# Minibinder variants against a DUF4364 domain-containing protein

The target is a DUF4364 domain-containing protein from Caldanaerobius, and the sequence here may be only one domain of it. DUF stands for "domain of unknown function". The binder is a 63-residue minibinder that meets the target with two helices. Every structure and binding outcome on this page is computed; none is a laboratory measurement.

Target sequence: MISNTQELAENKLLILYVLQRAGLPLSNEQITEIMLDTECMNYFLLQQFLGELQNSEHIFFDTQKSCYYITPKGTNTLNLFLHLIDEDKKKRLDKYIVINRERFKRELQITSDYKQVAKDQFVVTCKVEENNITLIELKLNVVSKEQAKLLCSNWNHKAQKIYANVIKELTENDT

Starting binder sequence: MTEEQKEELKKFLKELLKLMPEFFKRVKEKGLSDKEKKYQIKLAIDFFKSIYESFLKMLEAQQ

This is the structural model for those sequences.
Amino acid sequence: MISNTQELAENKLLILYVLQRAGLPLSNEQITEIMLDTECMNYFLLQQFLGELQNSEHIFFDTQKSCYYITPKGTNTLNLFLHLIDEDKKKRLDKYIVINRERFKRELQITSDYKQVAKDQFVVTCKVEENNITLIELKLNVVSKEQAKLLCSNWNHKAQKIYANVIKELTENDT
Amino acid sequence: MTEEQKEELKKFLKELLKLMPEFFKRVKEKGLSDKEKKYQIKLAIDFFKSIYESFLKMLEAQQ
Repeated sequence: MISNTQELAENKLLILYVLQRAGLPLSNEQITEIMLDTECMNYFLLQQFLGELQNSEHIFFDTQKSCYYITPKGTNTLNLFLHLIDEDKKKRLDKYIVINRERFKRELQITSDYKQVAKDQFVVTCKVEENNITLIELKLNVVSKEQAKLLCSNWNHKAQKIYANVIKELTENDT
Repeated sequence: MTEEQKEELKKFLKELLKLMPEFFKRVKEKGLSDKEKKYQIKLAIDFFKSIYESFLKMLEAQQ
């Protein structure tokens, strides 16, 4: 349990700091990796504060890309209270982000959604993007909401393998 | 609200107020226009409110 006001303030500022220092939008998984590997915040507190910062409009979550952006309000608030962040934590975060920034840029953005378009017809859209470039987009027709949900769930776990197999089949010579 | 929760809230509010002098010092040192100062004050109030709301959620979770 957080025991004082300064810890509450610092934890919220640490999230803003990561987004500002990374210089690119980050997924929940990327922010979680950064915070856990630098030992700056535990998972449950991180999830709570991400929600609260989104509600207060210090950060923005793009549901299509599944990533967080720091807002102008967030940047200005961070700059105003930057001194409340422990210097050792800033150093650990800076080092981690610099070492990993290019990897974060290259990590795949895996998304899916479904939409009912008629009775017993759902269209599932599955997408892999890298650095805002669409690598593959699939539109699949299924007959039930449950099938649509299954495809979206499997896409989240299998998208990279599916993309690789599609590329392999399309680039392999039959001879 | 229990008496223990009231004491924790009182302690929290005292700590939150300790942040205000440092904030005002930093805003003054920036040499900002009156309009820019008002904006910085609004940012601080919004942030302090966010911290307070987080504390209330955590206090309620202790029940």

## The target site

The site is mostly helical. Its greasy part includes the target's Leu8, Ala9, Leu13, Leu80, Phe81 and Leu84, with Phe49 to one side. Polar and charged residues surround it: Thr5, Lys12, Glu52, Lys73, Asn76 and His83. The target's Ile2, Ser3 and His58 sit in loops.

In the starting model, binder helix 1 supplies Phe12, Glu15 and Leu16 near the target's Thr5, Leu19 near Leu84, Phe23 against Leu80 and Phe81, and Arg26 at His83. Binder helix 2 lays Phe47 into the greasy centre, with Ile51 on Leu8 and Ala9. Around them, binder Asp46 pairs with the target's Lys73, and binder Lys57 pairs with Glu52. This design is the first reference, and each variant below is compared with the reference of the moment.

## Helix 2 face and the His83 edge

Given Leu43Ile, the variant is expected to roughly equal the reference in binding the target. Leu43, on binder helix 2, lies against the target's Lys73 and Asn76. Ile43 keeps both contacts and also reaches Thr77 and Leu80, while binder Asp46 loses its packing against Lys73. The two side chains are similar in size and greasiness, which probably explains the small effect. The reference stays as it is.

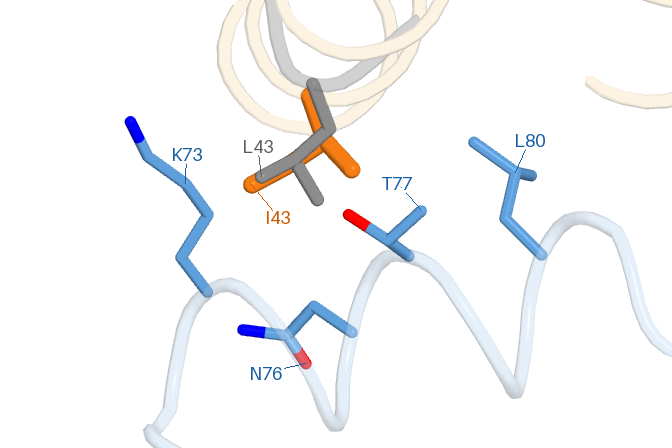
Close-up of Leu43Ile with the target's Lys73, Asn76, Thr77 and Leu80; the old side chain is gray, the new one orange and the target's residues blue. Dashes in these pictures mark polar contacts in a single prediction; the text follows the consensus of the predictions, so the two can differ.

Glu22Leu is expected to weaken binding. Position 22, on binder helix 1, only grazes the target's His83, before and after the swap. Nearby, binder Arg26 gives up its hydrogen bond to His83 and makes one to the backbone of Leu80 instead. Perhaps a greasy side chain has too little to rest on here, but the contacts explain the result only in part. The reference is kept.

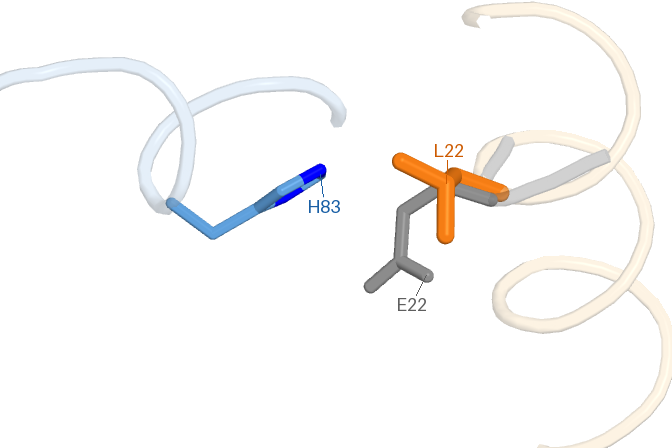
Close-up of Glu22Leu beside the target's His83.

Binding-wise, the Ser50Trp variant is predicted to be severely impaired. Ser50, on helix 2, hydrogen-bonds to the target's Lys12. Trp50 loses those bonds and spreads over Lys12, Leu53, Ser56 and His58, while binder Phe47 loses its contact with Lys12. The likely problem is bulk: the large ring finds new neighbours but disturbs older contacts. The swap is not carried forward.

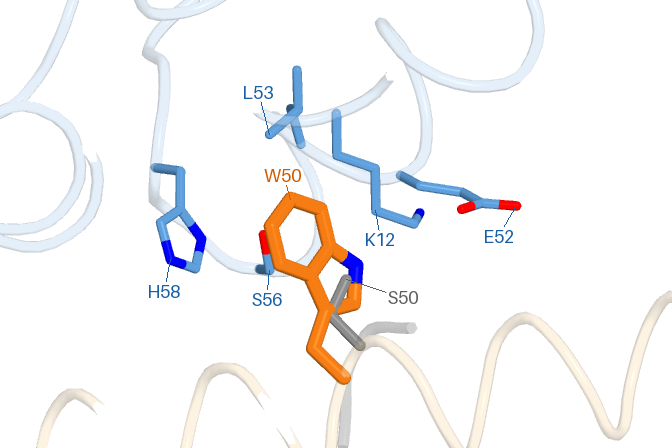
Close-up of Ser50Trp with the target's Lys12, Glu52, Leu53, Ser56 and His58.

Ile51Arg has a strongly negative predicted binding outlook. Ile51, on helix 2, rests on the target's Leu8 and Ala9. With Arg51 the model no longer settles on a reliable placement, so no new contacts can be read. A positive charge probably suits this nonpolar spot badly. The reference keeps Ile51.

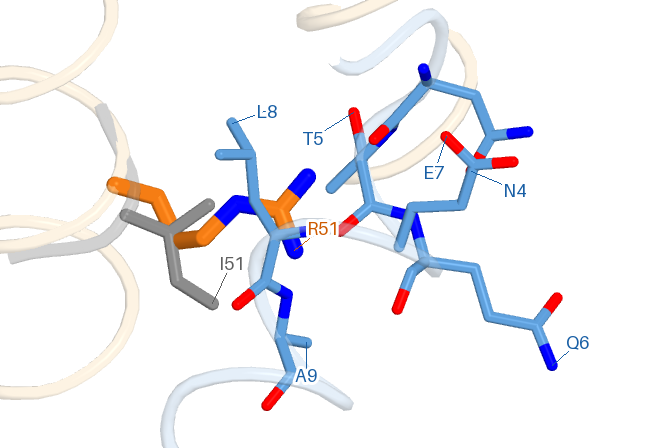
Close-up of Ile51Arg, with the variant laid onto the reference's pose, near the target's Asn4, Thr5, Gln6, Glu7, Leu8 and Ala9.

## Thr5 and the greasy centre

In the model, Glu15Asn renders the binder about as sticky toward the target as before. Glu15, on helix 1, hydrogen-bonds to the backbone of the target's Thr5. Asn15 loses that bond but lies against the same residue. One polar side chain replaces another, and the new packing may offset the lost bond. The reference does not change.

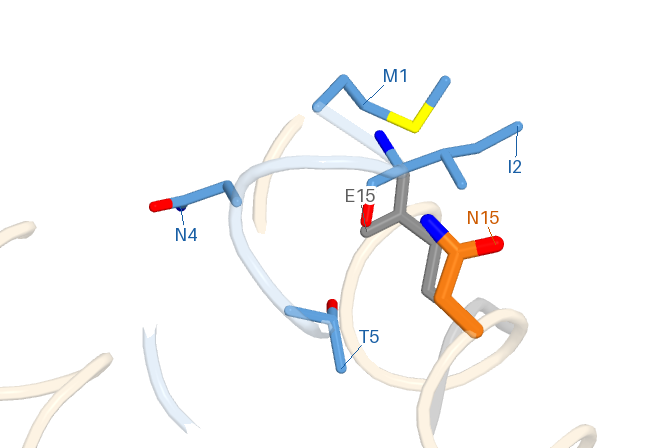
Close-up of Glu15Asn with the target's Met1, Ile2, Asn4 and Thr5.

Put simply, Phe47Tyr is predicted to make this binder stick to the target far less tightly. Phe47, at the centre of helix 2, touches the target's Ala9, Lys12, Leu13, Thr77 and Phe81. Tyr47 keeps all of these and adds hydrogen bonds to the backbone of Ala9 and Leu13, so the contacts do not explain the drop. One possibility is the cost of placing a polar hydroxyl among greasy neighbours. Phe47 stays.

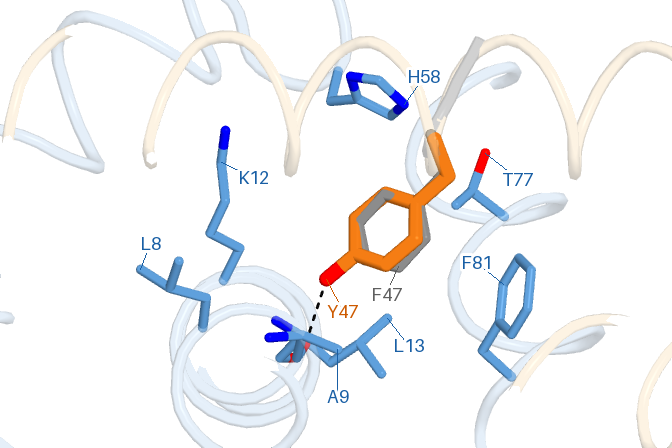
Close-up of Phe47Tyr with the target's Leu8, Ala9, Lys12, Leu13, His58, Thr77 and Phe81.

Given Phe47Leu, the variant is expected to fall short of the reference in binding the target. Leu47 still meets the target's Thr77 and Phe81 but loses Ala9, Lys12 and Leu13. The side chain is greasy but smaller and not aromatic, so it probably fills the space less well. Phe47 stays again.

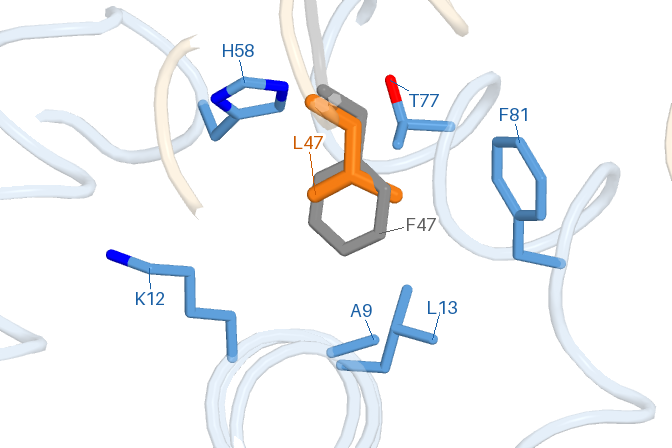
Close-up of Phe47Leu with the target's Ala9, Lys12, Leu13, His58, Thr77 and Phe81.

The combination of Glu15Gln, Leu19Ile, Glu22Ala and Phe48Leu is expected to weaken binding. Gln15 keeps the bond to the backbone of the target's Thr5 and adds another to that residue. Ile19 moves from Leu84 to Phe81, Ala22 loses the light contact with His83, and Leu48 loses Phe48's packing against Phe81. The lost aromatic contact may matter, but the four swaps cannot be separated. None is kept.

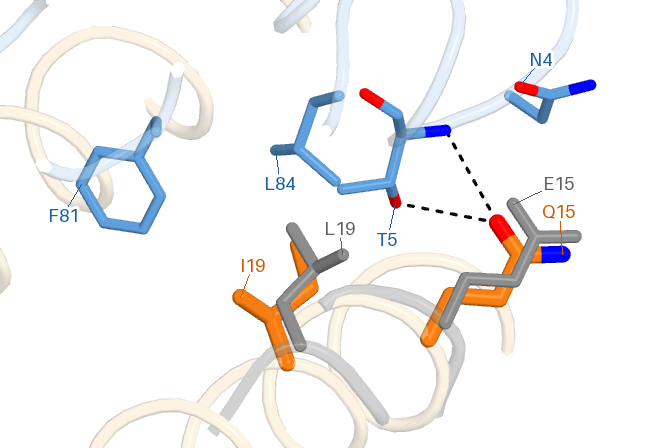
Close-up of Glu15Gln and Leu19Ile with the target's Asn4, Thr5, Phe81 and Leu84.

## Leu80 and the far half of helix 2

Binding-wise, the Gln40Glu variant is predicted to be essentially unchanged. Gln40, on helix 2, grazes the target's Leu80, and Glu40 lies against it more fully. The added charge forms no recorded pairing with the target, which may be why little changes. The reference keeps Gln40.

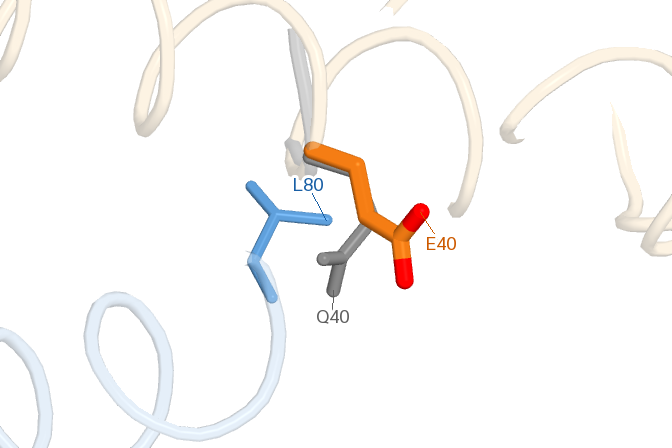
Close-up of Gln40Glu beside the target's Leu80.

Glu22Gln, Leu43Thr, Ser54Lys and Phe55Val together have a strongly negative predicted binding outlook. In the reference, binder Ser54 hydrogen-bonds to the target's Lys12 and Glu52, Phe55 rests on Leu8, and Leu43 covers Lys73 and Asn76. The variant has no dependable modelled placement, so its contacts are unknown. Lys54 would bring a positive charge near the target's Lys12, a plausible but unisolated problem. All four swaps are dropped.

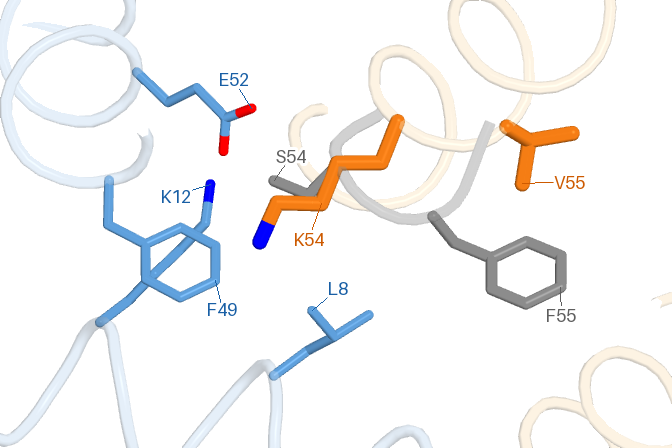
Close-up of Ser54Lys and Phe55Val, with the variant laid onto the reference's pose, near the target's Leu8, Lys12, Phe49 and Glu52.

In the model, Ile51Ser renders the binder far less sticky toward the target. Ile51 covers the target's Leu8 and Ala9, and with Ser51 the placement again becomes unreliable. A small polar side chain probably cannot replace the greasy cover. Ile51 remains in the reference.

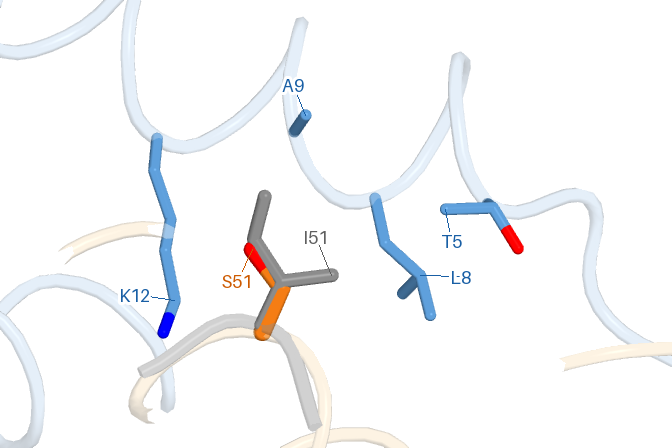
Close-up of Ile51Ser with the target's Thr5, Leu8, Ala9 and Lys12.

## From Phe81 to Ile2

Put simply, Ala44Gly is predicted to make this binder stick to the target more tightly. Ala44, on helix 2, lies against the target's Phe81, while Gly44 only skims Phe81 and Leu80. The contact list therefore does not explain the gain, though less bulk at this spot may suit the fit. Gly44 is carried forward in the new reference.

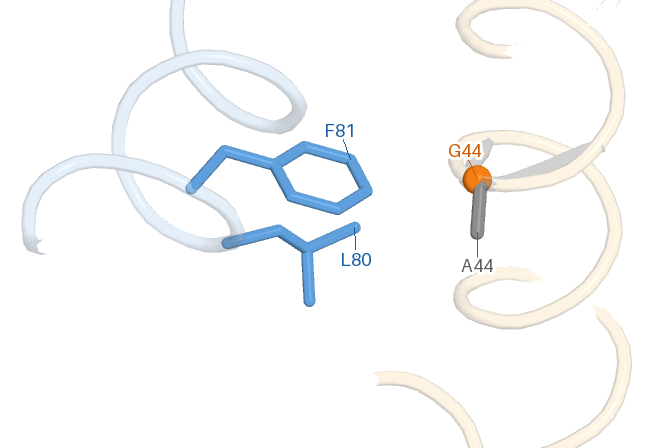
Close-up of Ala44Gly with the target's Leu80 and Phe81.

Given Glu8Gln, the variant is expected to surpass the reference in binding the target. Glu8, on helix 1, has no lasting contact with the target, and Gln8 makes a light one with the target's Ile2. Removing a charge near a greasy residue may help, though so slight a contact is thin evidence. Gln8 joins Gly44 in the reference.

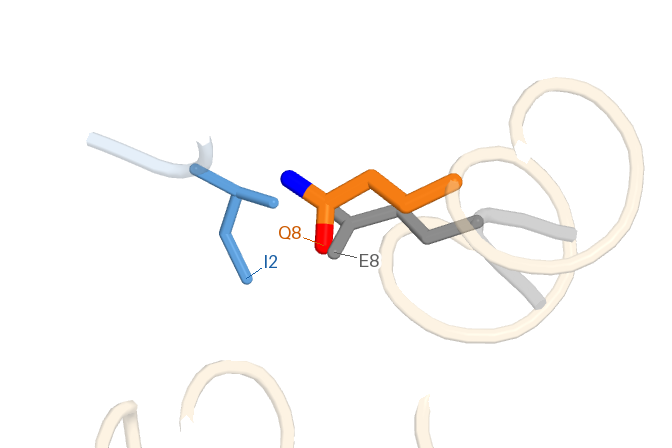
Close-up of Glu8Gln beside the target's Ile2.

Phe23Ser is expected to weaken binding. Phe23, on helix 1, covers the target's Leu80 and Phe81, and Ser23 keeps only Phe81. Binder Gln40 and Leu43 also lose their contacts with Leu80. The small polar side chain probably leaves this greasy area poorly covered. Phe23 stays.

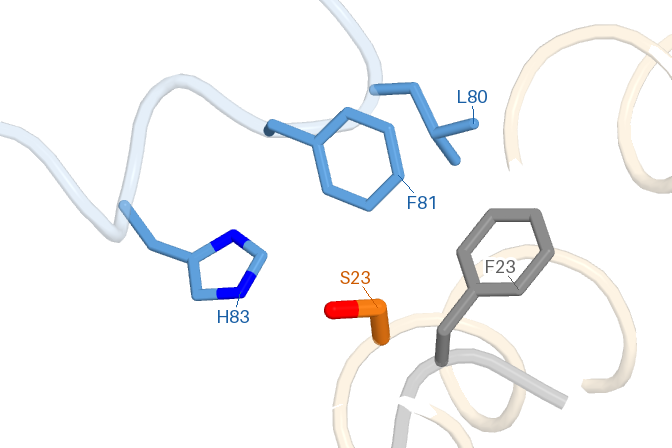
Close-up of Phe23Ser with the target's Leu80, Phe81 and His83.

## Thr5, Glu52 and position 44

Binding-wise, the variant with Glu15Asp, Leu19Gln, Phe23Tyr and Lys57Met is predicted to be impaired. Asp15 keeps its hydrogen bonds to the target's Thr5, and Gln19 leans on that residue. Tyr23, however, loses Leu80, and Met57 touches Glu52 without the salt bridge. Elsewhere, the bond from Phe12's backbone to Thr5 and the one from Arg26 to His83 disappear. Losing the charge pair at Glu52 may contribute, but the swaps are not isolated. None is kept.

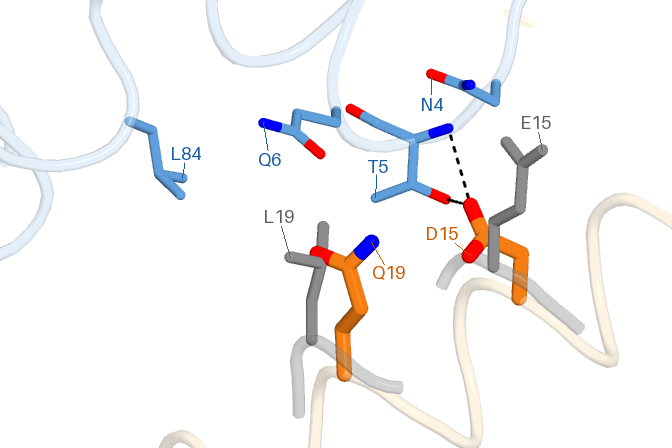
Close-up of Glu15Asp and Leu19Gln with the target's Asn4, Thr5, Gln6 and Leu84.

Lys57Arg has a roughly neutral predicted binding outlook. Lys57, on helix 2, forms a salt bridge with the target's Glu52. Arg57 keeps it and also packs against the same residue. Both side chains are positively charged, which fits the near-equal result. Lys57 stays.

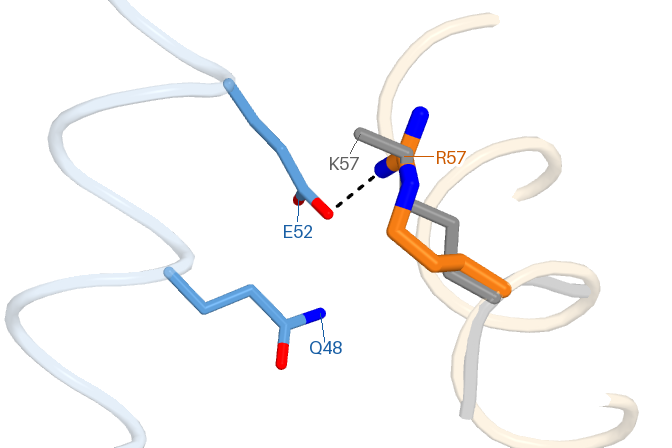
Close-up of Lys57Arg with the target's Gln48 and Glu52.

In the model, Gly44Ser renders the binder far less sticky toward the target. Ser44 skims the target's Leu80 and Phe81 just as Gly44 does, but neighbouring Leu43 loses its contact with Leu80. Added size or polarity may be unwelcome here, though the contacts alone hardly account for so large a drop. Gly44 stays.

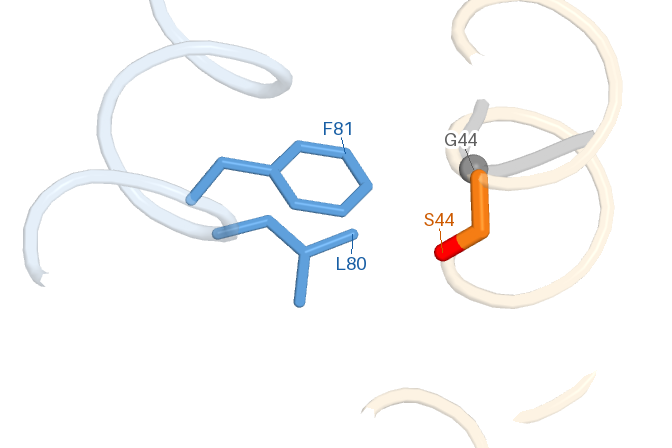
Close-up of Gly44Ser with the target's Leu80 and Phe81.

## Swaps spread over both helices

Put simply, Gln8Glu, Leu16Tyr, Phe23Glu and Leu43Asp together are predicted to make this binder stick to the target far less tightly. Glu8 loses the light contact with the target's Ile2, while Tyr16 still meets Thr5. Glu23 loses Leu80 but hydrogen-bonds to His83, and Asp43 trades its packing on Lys73, Asn76 and Leu80 for a hydrogen bond to Asn76. Acidic side chains probably make poor cover for Leu80, though no single swap can be blamed. The reference is unchanged.

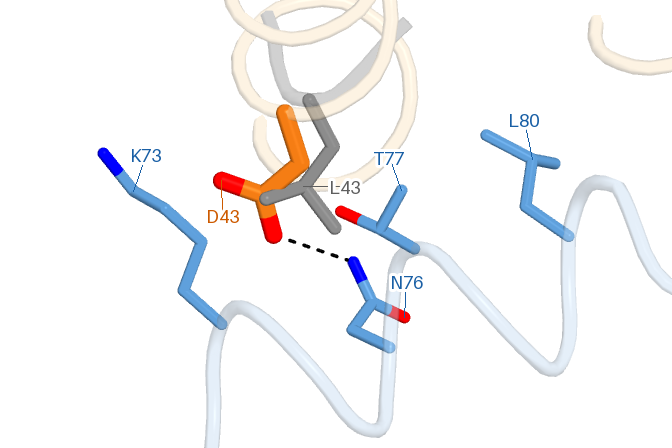
Close-up of Leu43Asp with the target's Lys73, Asn76, Thr77 and Leu80.

Given Glu15Gly, Leu43Ile, Ser50Leu and Met58Gln, the variant is expected to surpass the reference in binding the target. Gly15 gives up the hydrogen bonds to the target's Thr5, and Ile43 adds Thr77 to Leu43's contacts. Leu50 exchanges a hydrogen bond to Lys12 for packing on Lys12 and Glu52. Gln58 leaves Leu8 and Phe49 and hydrogen-bonds to Ser3, including its backbone. These new contacts may outweigh the losses at Thr5, but the gain belongs to the set. All four swaps are carried forward.

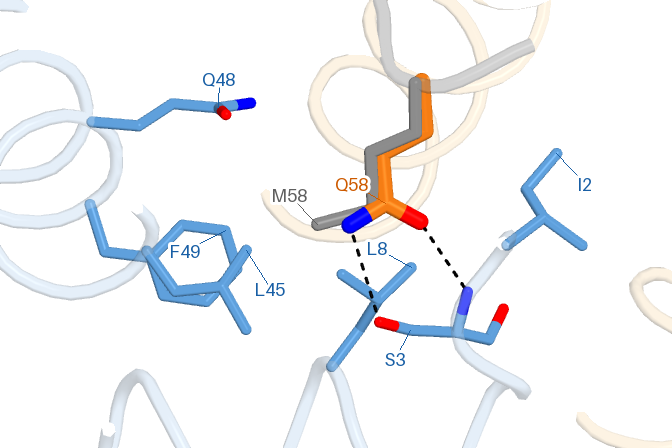
Close-up of Met58Gln with the target's Ile2, Ser3, Leu8, Leu45, Gln48 and Phe49.

## The resulting design

The last variant is the best overall, and is predicted to bind far better than the starting design. It combines Glu8Gln, Glu15Gly, Leu43Ile, Ala44Gly, Ser50Leu and Met58Gln, and its interface is modelled with confidence.

Final binder sequence: MTEEQKEQLKKFLKGLLKLMPEFFKRVKEKGLSDKEKKYQIKIGIDFFKLIYESFLKQLEAQQ

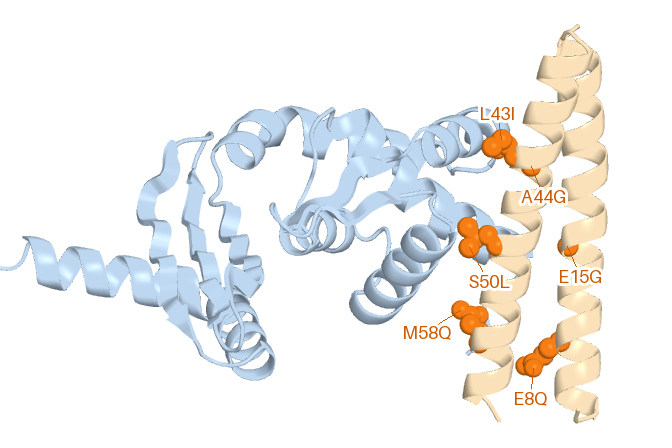
The whole final complex, with the target pale blue, the binder pale orange and the side chains that differ from the start shown as orange spheres.

## What this target wants from a binder

The predictions favor a greasy core on binder helix 2. Position 47 calls for Phe, since both Tyr and Leu lower predicted binding. Position 51 calls for a greasy side chain such as Ile over the target's Leu8 and Ala9, since Arg and Ser are both strongly unfavorable. On helix 1, Phe23 is favored over Ser beside Leu80 and Phe81; Tyr and Glu appear there only in losing combinations.

Position 44 favors Gly over Ala, and Ser is much worse than Gly. Position 43 accepts Leu or Ile, while Thr and Asp are tried only within sets that fail. At position 57, a positive charge facing the target's Glu52 is the safe choice, with Lys and Arg about equal.

The edges are less settled. Gln is favored over Glu at position 8, and position 40 takes either. Position 15 tolerates Asn, and Gly within the winning set, so its bond to Thr5 seems dispensable. Leu at position 50 and Gln at position 58 also belong to that set, so their separate value is unknown. The predictions advise against Trp at position 50, Leu at position 22, and charged or small polar side chains facing the greasy centre. A longer contact list is no guarantee either: Tyr47 adds hydrogen bonds and is still predicted to bind far worse.